Design review of a minibinder against a Streptomyces DksA C4-type domain-containing protein

The target is a DksA C4-type domain-containing protein from Streptomyces, or possibly one domain of it.

Target sequence: MRHPEREEQLHRDLLALAPDYQLDSVTTRFGGLRIHLADRFDEAGEYDGGFMDDATALADAAETASEHTCELCGAPGRPRFRGDQHHTRITTVCETCRTYPSDLAASLPVTQRGA

Starting binder, 92 residues: SSYSADEVLRLLEELYDRLSREVPDFESLKAFLYRHRDIFGEYAGDLAIAFELAFRRGDPESRREFREFLRDNPEEREELERALRRILRRLR

Predicted structure:
Amino acid sequence: MRHPEREEQLHRDLLALAPDYQLDSVTTRFGGLRIHLADRFDEAGEYDGGFMDDATALADAAETASEHTCELCGAPGRPRFRGDQHHTRITTVCETCRTYPSDLAASLPVTQRGA
Amino acid sequence: SSYSADEVLRLLEELYDRLSREVPDFESLKAFLYRHRDIFGEYAGDLAIAFELAFRRGDPESRREFREFLRDNPEEREELERALRRILRRLR
């Protein structure tokens, strides 16, 4: 899983808003988190705009933070090209994690990130 | 040949040029993307990163590396193309 610290922080923040919150999806694109909130309705069946506004702000902050947080260690980082000449990827990594050698095992972290 | 990658890069640059006129610097451009989710939707972050990597420095090597990324990552390329075409239509 990429950005586990940012995803866990978002989960905690959303629980504080509503213990039964729901997400449509959490994915990674271009080395950053992409978060899609499920619509929320109150007991009367009315759209819960207050929750959605607050939750959207939290999701946007998590997405923005993921753009400068190393996906491997959580230190400050930035999006970078990684991989070899045959398999270019974008990952958000700190300077230390950037220097790890890319090889076939390291360039295939999809199996380590999970589906 | 990377026609699809070249086309996506062209669309991305068109959007970058249009939006850059609206803001004074790159950090303001990123803030603009998130502030206008009515236009950019779920793609605000994708665009922020793509602009940074392809165009922020303004050099040919950044563009070449991003083209290689698009060649190597068809899912992200296709997602970005869909976003760019939708957004550019809404802005015309």
């Amino acid at each position: 899983m990429r950005h586990p610290e940012r995803e866990e922080q978002l989960h905690r923040d959303l629980l504080a808003l509503a213990p039964d919150y729901q997400l449509d999806s959490v994915t990674t694109r271009f080395g950053g988190l992409r978060i899609h909130l499920a619509d929320r309705f109150d007991e009367a069946g009315e759209y819960d705009g207050g929750f959605m506004d607050d939750a959207t702000a939290l999701a946007d902050a998590a997405e923005t933070a993921s753009e400068h947080t190393c996906e491997l260690c959580g230190a400050p980082g930035r999006p970078r090209f990684r991989g070899d000449q045959h398999h270019t990827r974008i990952t958000t990594v700190c300077e230390t994690c950037r220097t790890y050698p890319s090889d076939l095992a390291a360039s295939l972290p999809v199996t380590q990130r999970g589906a | 040949s990377s026609y699809s990658a070249d086309e996506v890069l062209r669309l991305l640059e068109e959007l970058y040029d249009r939006l850059s006129r609206e803001v004074p610097d790159f950090e303001s451009l990123k803030a603009f993307l998130y502030r206008h989710r009515d236009i950019f939707g779920e793609y605000a972050g994708d665009l922020a990163i793509a602009f940074e990597l392809a165009f922020r420095r303004g050099d040919p090597e950044s563009r070449r590396e991003f083209r290689e990324f698009l060649r190597d990552n068809p899912e992200e390329r296709e997602e970005l193309e869909r976003a760019l075409r939708r957004i550019l239509r809404r802005l015309r």

All structures here are computed rather than measured, as is every judgment that a mutation strengthens, weakens or preserves binding.

The Ile49Leu variant is predicted to be neutral for binding relative to its parent, meaning the best design so far, here the starting binder. Ile49, in the binder's third helix, rests against the target's Phe30, Glu67 and Pro79. Leucine keeps Phe30 and Glu67 but lets go of Pro79, and the binder's Tyr34 loses a hydrogen bond to Glu67. An aliphatic side chain of the same size seems to serve about as well despite its different branching. The parent keeps Ile49.

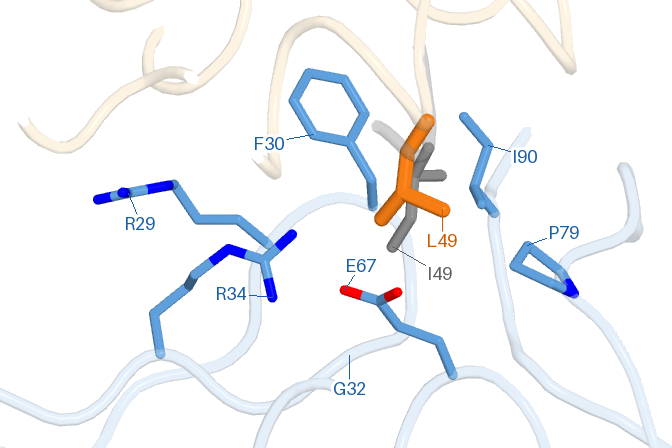
Ile49Leu near the target's Phe30, Glu67 and Pro79, with the old side chain in gray, the new one in orange and target residues in blue. These views use one predicted model apiece and draw its polar contacts as dashes; the text follows the consensus of the predictions, so the two can differ.

With Asn73Ala, predicted binding improves over the parent. Asn73, in the loop after the binder's fourth helix, hydrogen-bonds to the backbone of the target's Thr88. Alanine makes no lasting contact with the target, and the binder's Phe69 also comes away from Thr88. These losses do not explain the gain, though they suggest that the hydrogen bond is dispensable. Asn73Ala is carried forward.

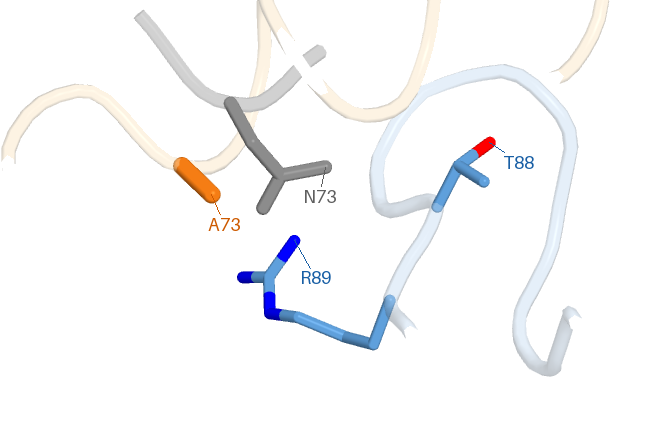
Asn73Ala beside the target's Thr88 and Arg89.

Under the Leu53Arg variant, interaction with the target is expected to be strongly disfavoured. Leu53, in the binder's third helix, lies against the target's Phe81 and Ile90, and with arginine the model finds no reliable binding arrangement. A long, charged side chain is probably a poor match for these nonpolar strand residues, since burying a charge costs its interactions with water. Leu53 stays.

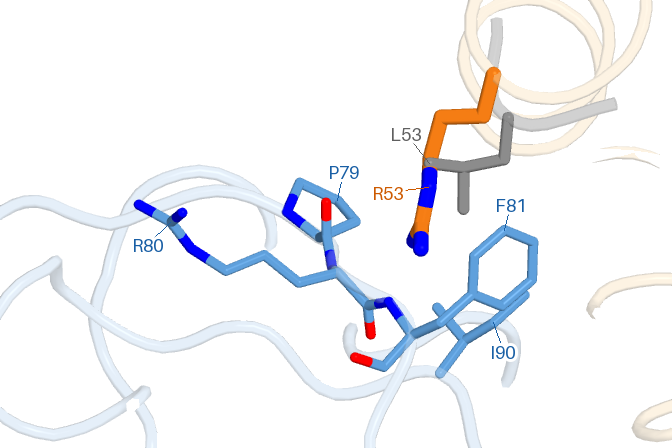
Leu53Arg laid onto the parent's pose, near the target's Pro79, Phe81 and Ile90.

The Glu42Pro variant is predicted to be stabilizing for binding. Position 42 lies in the loop ahead of the binder's third helix, and both glutamate and proline only graze the target's Arg29, so the contacts offer no explanation. Proline restricts backbone motion and may help hold the loop in a shape suited to binding, but that is an inference. The new parent carries Glu42Pro+Asn73Ala.

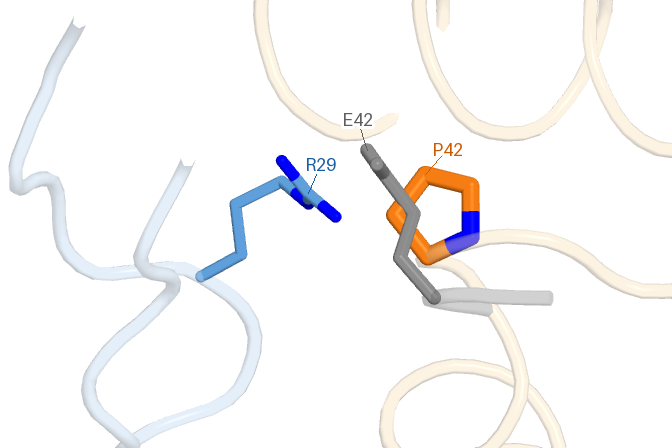
Glu42Pro next to the target's Arg29.

With Glu76Asp, computed binding deteriorates against the parent. From the binder's fifth helix, Glu76 lies along the target's Arg29 and hydrogen-bonds to the backbone of Phe30. Aspartate touches Phe30 but keeps neither interaction. The binder's Phe66, Asp72 and Glu79 also lose contacts, while its Tyr34 and Gly45 gain some. Because the charge is unchanged, the likely problem is reach, aspartate being a methylene shorter. Glu76 is retained.

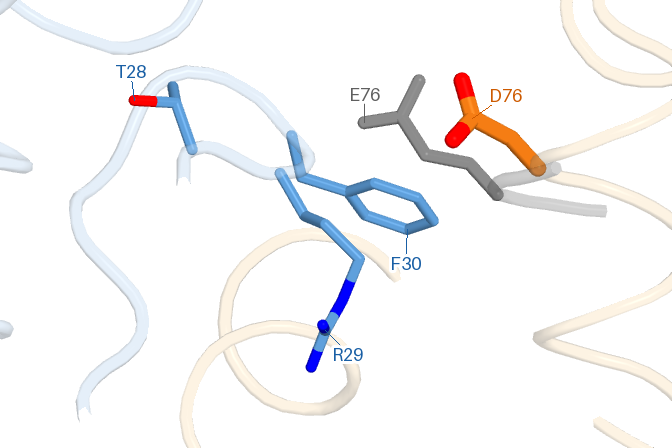
Glu76Asp with the target's Thr28, Arg29 and Phe30.

Under Arg71Lys, the modelled interaction is strongly disfavoured. Arg71, in the binder's fourth helix, donates a hydrogen bond to the backbone of Gln85 in a target loop, whereas lysine finds no stable partner. The binder's Tyr43 and Glu76 also come off the target's Arg29, and new contacts from its Gly45 and Asp72 do not compensate. Positive charge alone is apparently not enough here, and the length and broad hydrogen-bonding head of arginine may be what engages the loop. The parent keeps Arg71.

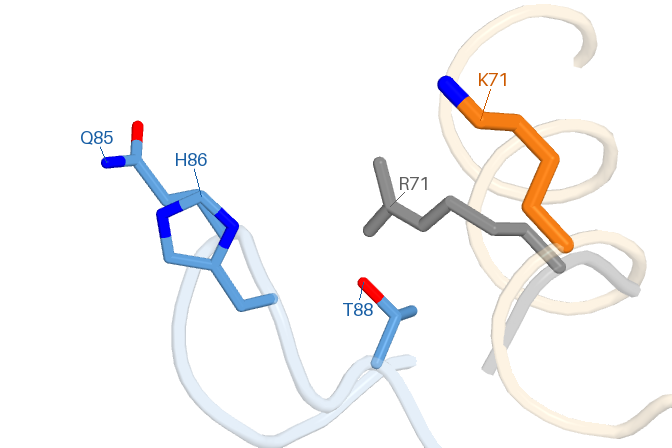
Arg71Lys near the target's Gln85, His86 and Thr88.

The Leu53Tyr variant is predicted to be destabilizing for binding. In this comparison the binder's Leu53 touches the target's Pro79, Phe81 and Ile90. Tyrosine keeps Pro79 and Phe81 and adds a hydrogen bond to the Pro79 backbone, but loses Ile90. The binder's Arg57 also comes close to the like-charged Arg78 of the target. The ring preserves some nonpolar contact, which may be why it fares better than arginine, yet its hydrogen bond does not seem to repay the loss of leucine's fit. It is not adopted.

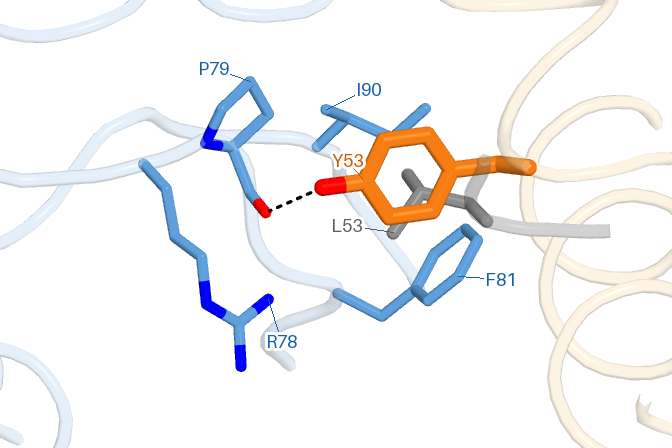
Leu53Tyr among the target's Arg78, Pro79, Phe81 and Ile90.

With Tyr43Asp, predicted binding falls below that of the parent. Tyr43, in the same binder loop as Pro42, lies against the target's Arg29, which aspartate hardly reaches. The binder's Phe66 loses the target's Phe30 and Ile90, and its Phe69 trades Phe30 for Phe81. An acid might look like a natural partner for arginine, but no salt bridge forms. The broad ring probably offers Arg29 a better surface and may also support the surrounding packing. Tyr43 stays.

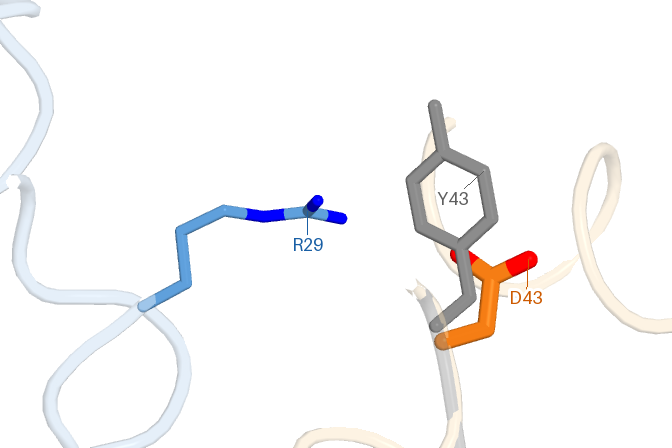
Tyr43Asp beside the target's Arg29.

Under the Phe69Trp variant, interaction is expected to be heavily disfavoured. Phe69, in the binder's fourth helix, sits against the target's Phe30, Arg89 and Ile90. Tryptophan keeps Phe30 and Ile90, gives up Arg89 and picks up Phe81 and Thr88. Meanwhile the binder's Asp72 loses its packing and hydrogen bond with the target's His87, and its Tyr43 leaves Arg29, although its Tyr34 gains contacts on the target helix. The larger ring appears to touch more of the target at the price of unsettling other contacts. Phe69 is retained.

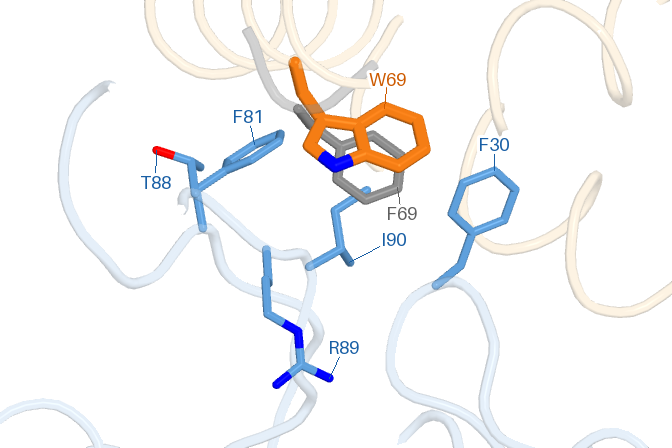
Phe69Trp among the target's Phe30, Phe81, Thr88, Arg89 and Ile90.

The Glu65Asn variant is computed to be neutral for binding. Glu65, in the binder's fourth helix, leans on the target's Phe81, and asparagine does the same with no changes elsewhere. This contact seems to need neither the negative charge nor the full length of glutamate. The parent is unchanged.

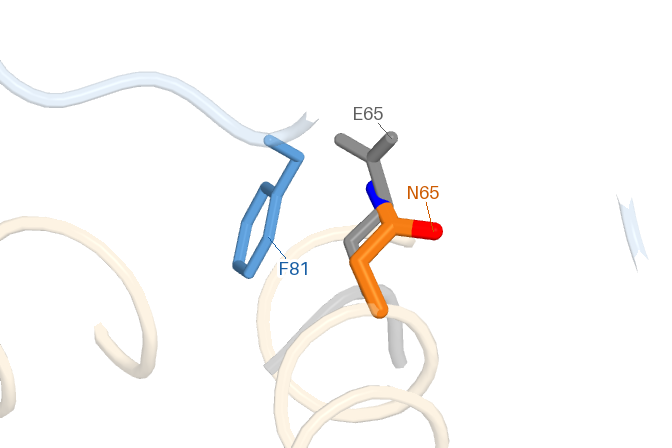
Glu65Asn next to the target's Phe81.

With Tyr34Arg, predicted binding rises above that of the parent. Tyr34, in the binder's second helix, by now only brushes the target's Thr64 and Glu67. Arginine hydrogen-bonds to Thr64 and forms a salt bridge with Glu67. This face of the target helix is acidic, also carrying Asp60 and Glu63, so a long, positive hydrogen-bond donor plausibly suits it better. The binder's Asp72 gains contact with the target's His86, and the improvement comes despite the binder's Arg57 approaching the target's Arg78. The parent becomes Tyr34Arg+Glu42Pro+Asn73Ala.

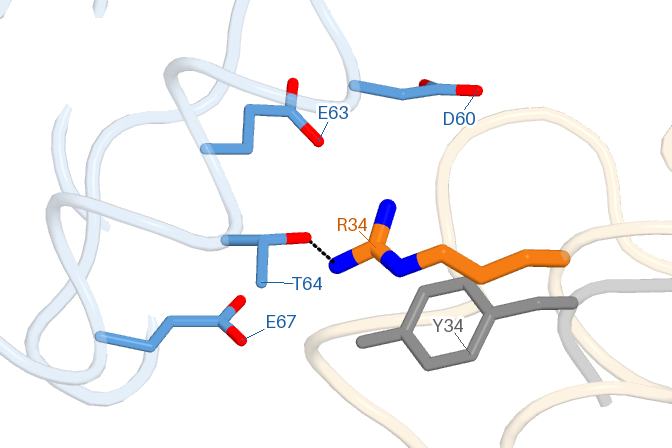
Tyr34Arg facing the target's Asp60, Glu63, Thr64 and Glu67.

Under Leu53Asp, the computed interaction is strongly disfavoured. Where the binder's leucine covers the target's Phe81 and Ile90, aspartate leaves the complex without a dependable pose. Both charges now show the same effect at this position, while tyrosine is less damaging, which points to a need for nonpolar surface of roughly leucine's shape. Leu53 stays.

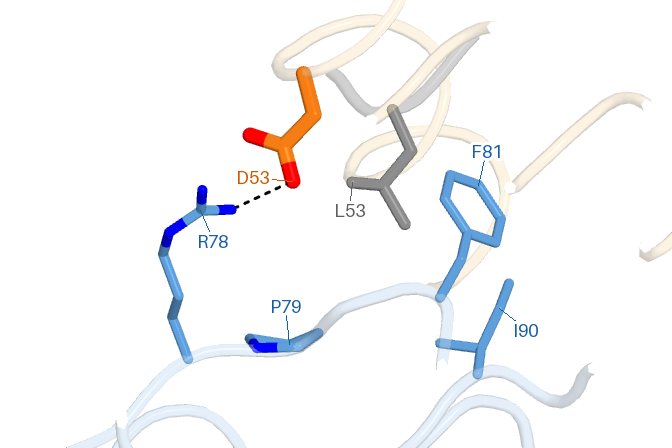
Leu53Asp near the target's Arg78, Pro79, Phe81 and Ile90.

The Glu68Gly variant is predicted to be neutral for binding. Glu68, in the binder's fourth helix, rests on the target's Thr88. Glycine all but gives up that contact, and the binder's Asp72 loses the target's His86. Neither contact appears to contribute much, since even removing the side chain is tolerated. With no gain, the parent keeps Glu68.

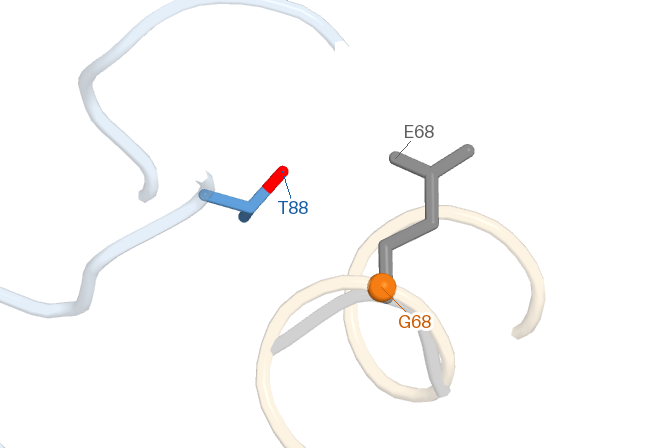
Glu68Gly beside the target's Thr88.

With Tyr43Glu, modelled binding weakens relative to the parent. The binder's tyrosine lies against the target's Arg29, but glutamate holds no consistent contact with the target. As with aspartate, the binder's Phe66 comes away from the target's Phe30 and Ile90. The binder's Arg34 also ends up near the target's own Arg34, a pairing of like charges. A longer acid thus does not rescue the position, supporting the idea that the ring matters more than an opposite charge. Tyr43 is retained.

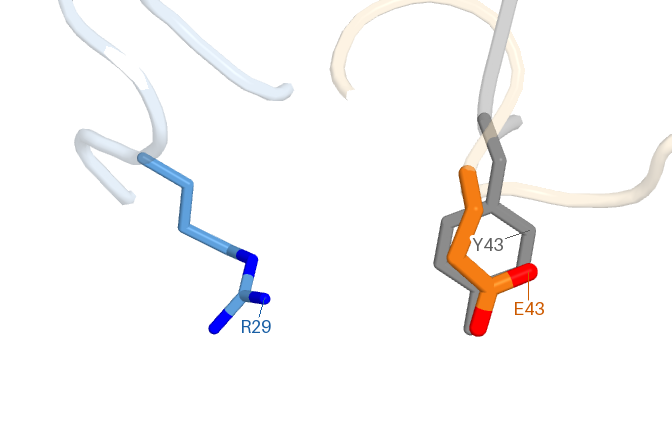
Tyr43Glu near the target's Arg29.

Under the Ala50Ile variant, interaction with the target is expected to be sharply disfavoured. Ala50, in the binder's third helix, scarcely meets the target's Phe30. Isoleucine does pack against it, but the binder's Phe66 loses Phe30 and its Glu76 loses the target's Arg29. What looks like room to fill is probably space needed for Phe30 to settle among the binder's other side chains. Ala50 stays.

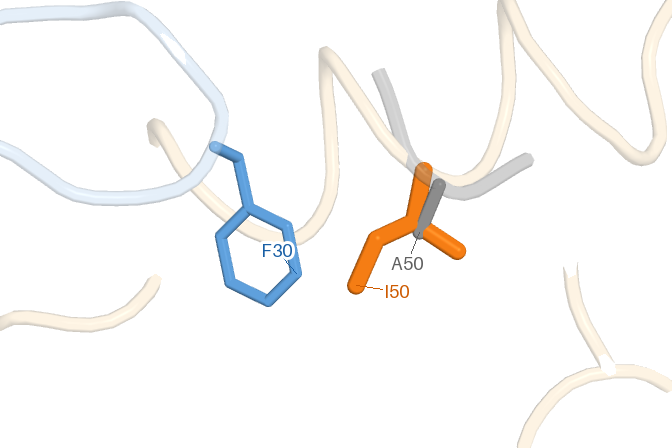
Ala50Ile next to the target's Phe30.

The Glu65Val variant is predicted to be neutral for binding. Valine touches the target's Phe81 just as the binder's glutamate does. Elsewhere, the binder's Asp72 leaves the target's His86, and its Arg57 is no longer close to the target's Arg78. Acidic, polar and nonpolar residues all perform alike here, suggesting that position 65 sits at a forgiving edge of the interface. The parent keeps Glu65.

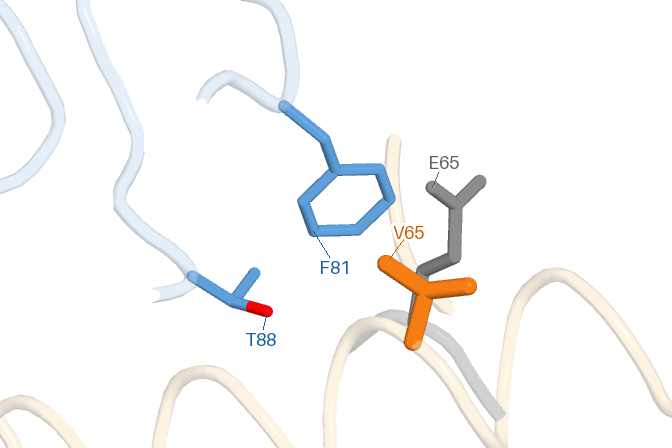
Glu65Val with the target's Phe81 and Thr88.

With Ala50Leu, computed binding deteriorates greatly against the parent. Like isoleucine, leucine turns alanine's faint touch on the target's Phe30 into real packing. The binder's Phe66 again loses Phe30, this time along with Ile90, and its Tyr43 leaves the target's Arg29. Two differently branched side chains give the same result, so added bulk is the likely cause. Ala50 is retained.

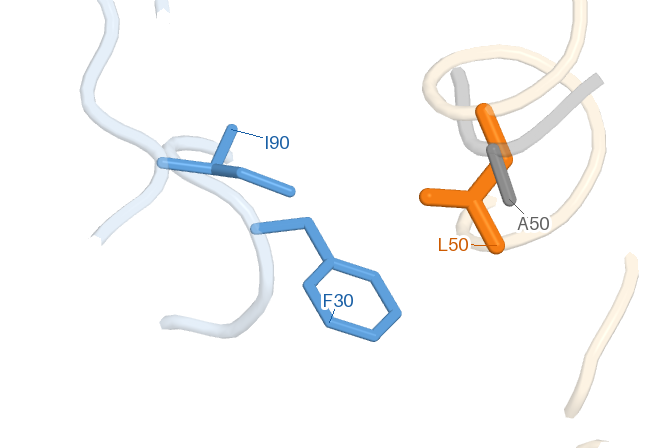
Ala50Leu near the target's Phe30 and Ile90.

Under Ile49Tyr, the predicted interaction is strongly disfavoured. The binder's Ile49 fits against the target's Phe30, Glu67 and Pro79, and with tyrosine no trustworthy pose emerges. Given that leucine is tolerated, either the large, rigid ring or its hydroxyl could be responsible. The mutation is not adopted.

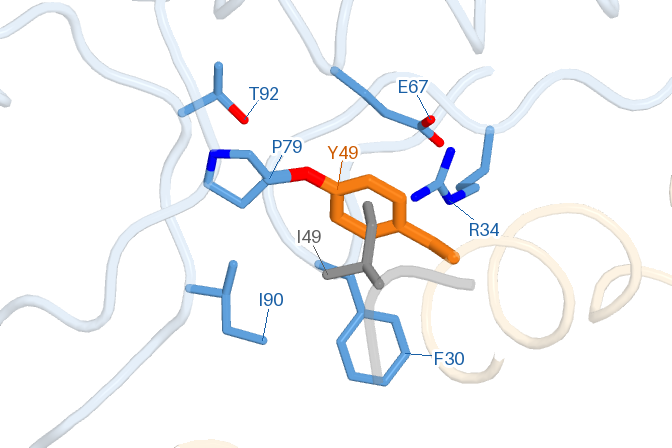
Ile49Tyr among the target's Phe30, Arg34, Glu67, Pro79 and Ile90.

The Ile49Phe variant is predicted to be severely destabilizing for binding. It too replaces isoleucine's contacts with the target's Phe30, Glu67 and Pro79 with a complex that the model cannot place reliably. Phenylalanine has no hydroxyl, so the ring itself is the probable obstacle in a site that accepts compact aliphatic side chains. Ile49 stays.

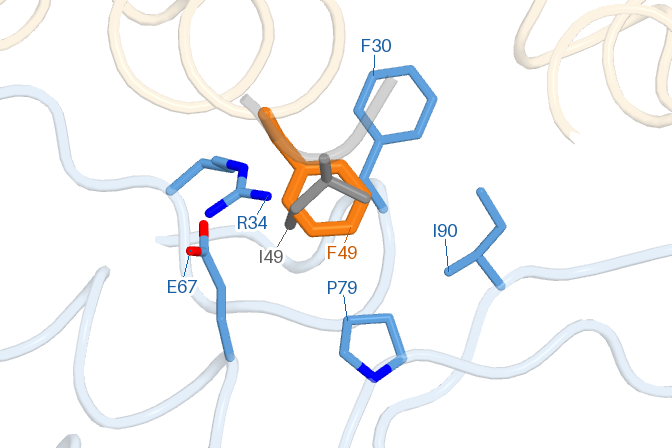
Ile49Phe among the target's Phe30, Arg34, Glu67, Pro79 and Ile90.

The best design overall is Tyr34Arg+Glu42Pro+Asn73Ala, which has a confidently modelled interface and is predicted to bind far better than the starting binder.

Final sequence: SSYSADEVLRLLEELYDRLSREVPDFESLKAFLRRHRDIFGPYAGDLAIAFELAFRRGDPESRREFREFLRDAPEEREELERALRRILRRLR

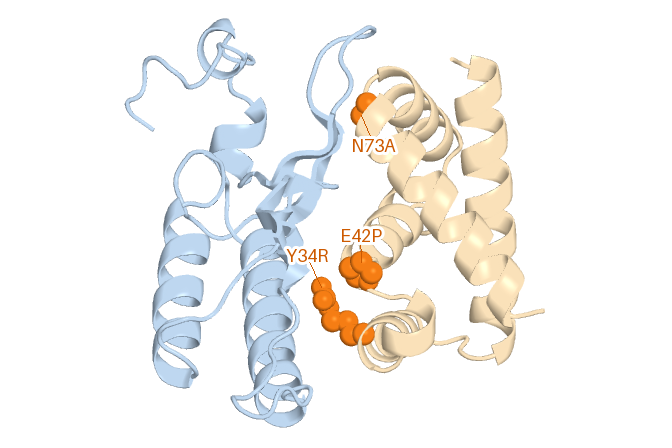
The final complex, with the target in pale blue, the binder in pale orange and the side chains that differ from the start as orange spheres.

Against this target, the predictions favor a closely fitted nonpolar core on its Phe30, Pro79, Phe81 and Ile90. On the binder, that means isoleucine or leucine at 49, leucine at 53, a small alanine at 50 and phenylalanine at 69, alongside Phe66, which is never mutated but loses contacts in several weaker variants. They argue against rings at 49, added bulk at 50, tryptophan at 69, and tyrosine or especially a charge at 53.

Around that core, the predictions favor arginine at binder position 34 for the target's Thr64 and Glu67, arginine rather than lysine at 71 for the Gln85 backbone, glutamate rather than aspartate at 76 for Arg29 and the Phe30 backbone, and tyrosine rather than an acid at 43 for Arg29. The binder's Arg37 pairs with the target's Asp60, its Asp46 with the target's Arg29 and Arg34, and its Asp72 with the target loop around His87, though none of these is tested by mutation. Proline at 42 and alanine at 73 are favored for reasons the contacts do not reveal, and positions 65 and 68 tolerate the changes tried. Throughout, the predictions favor preserving the fit of the core over adding contacts with larger side chains.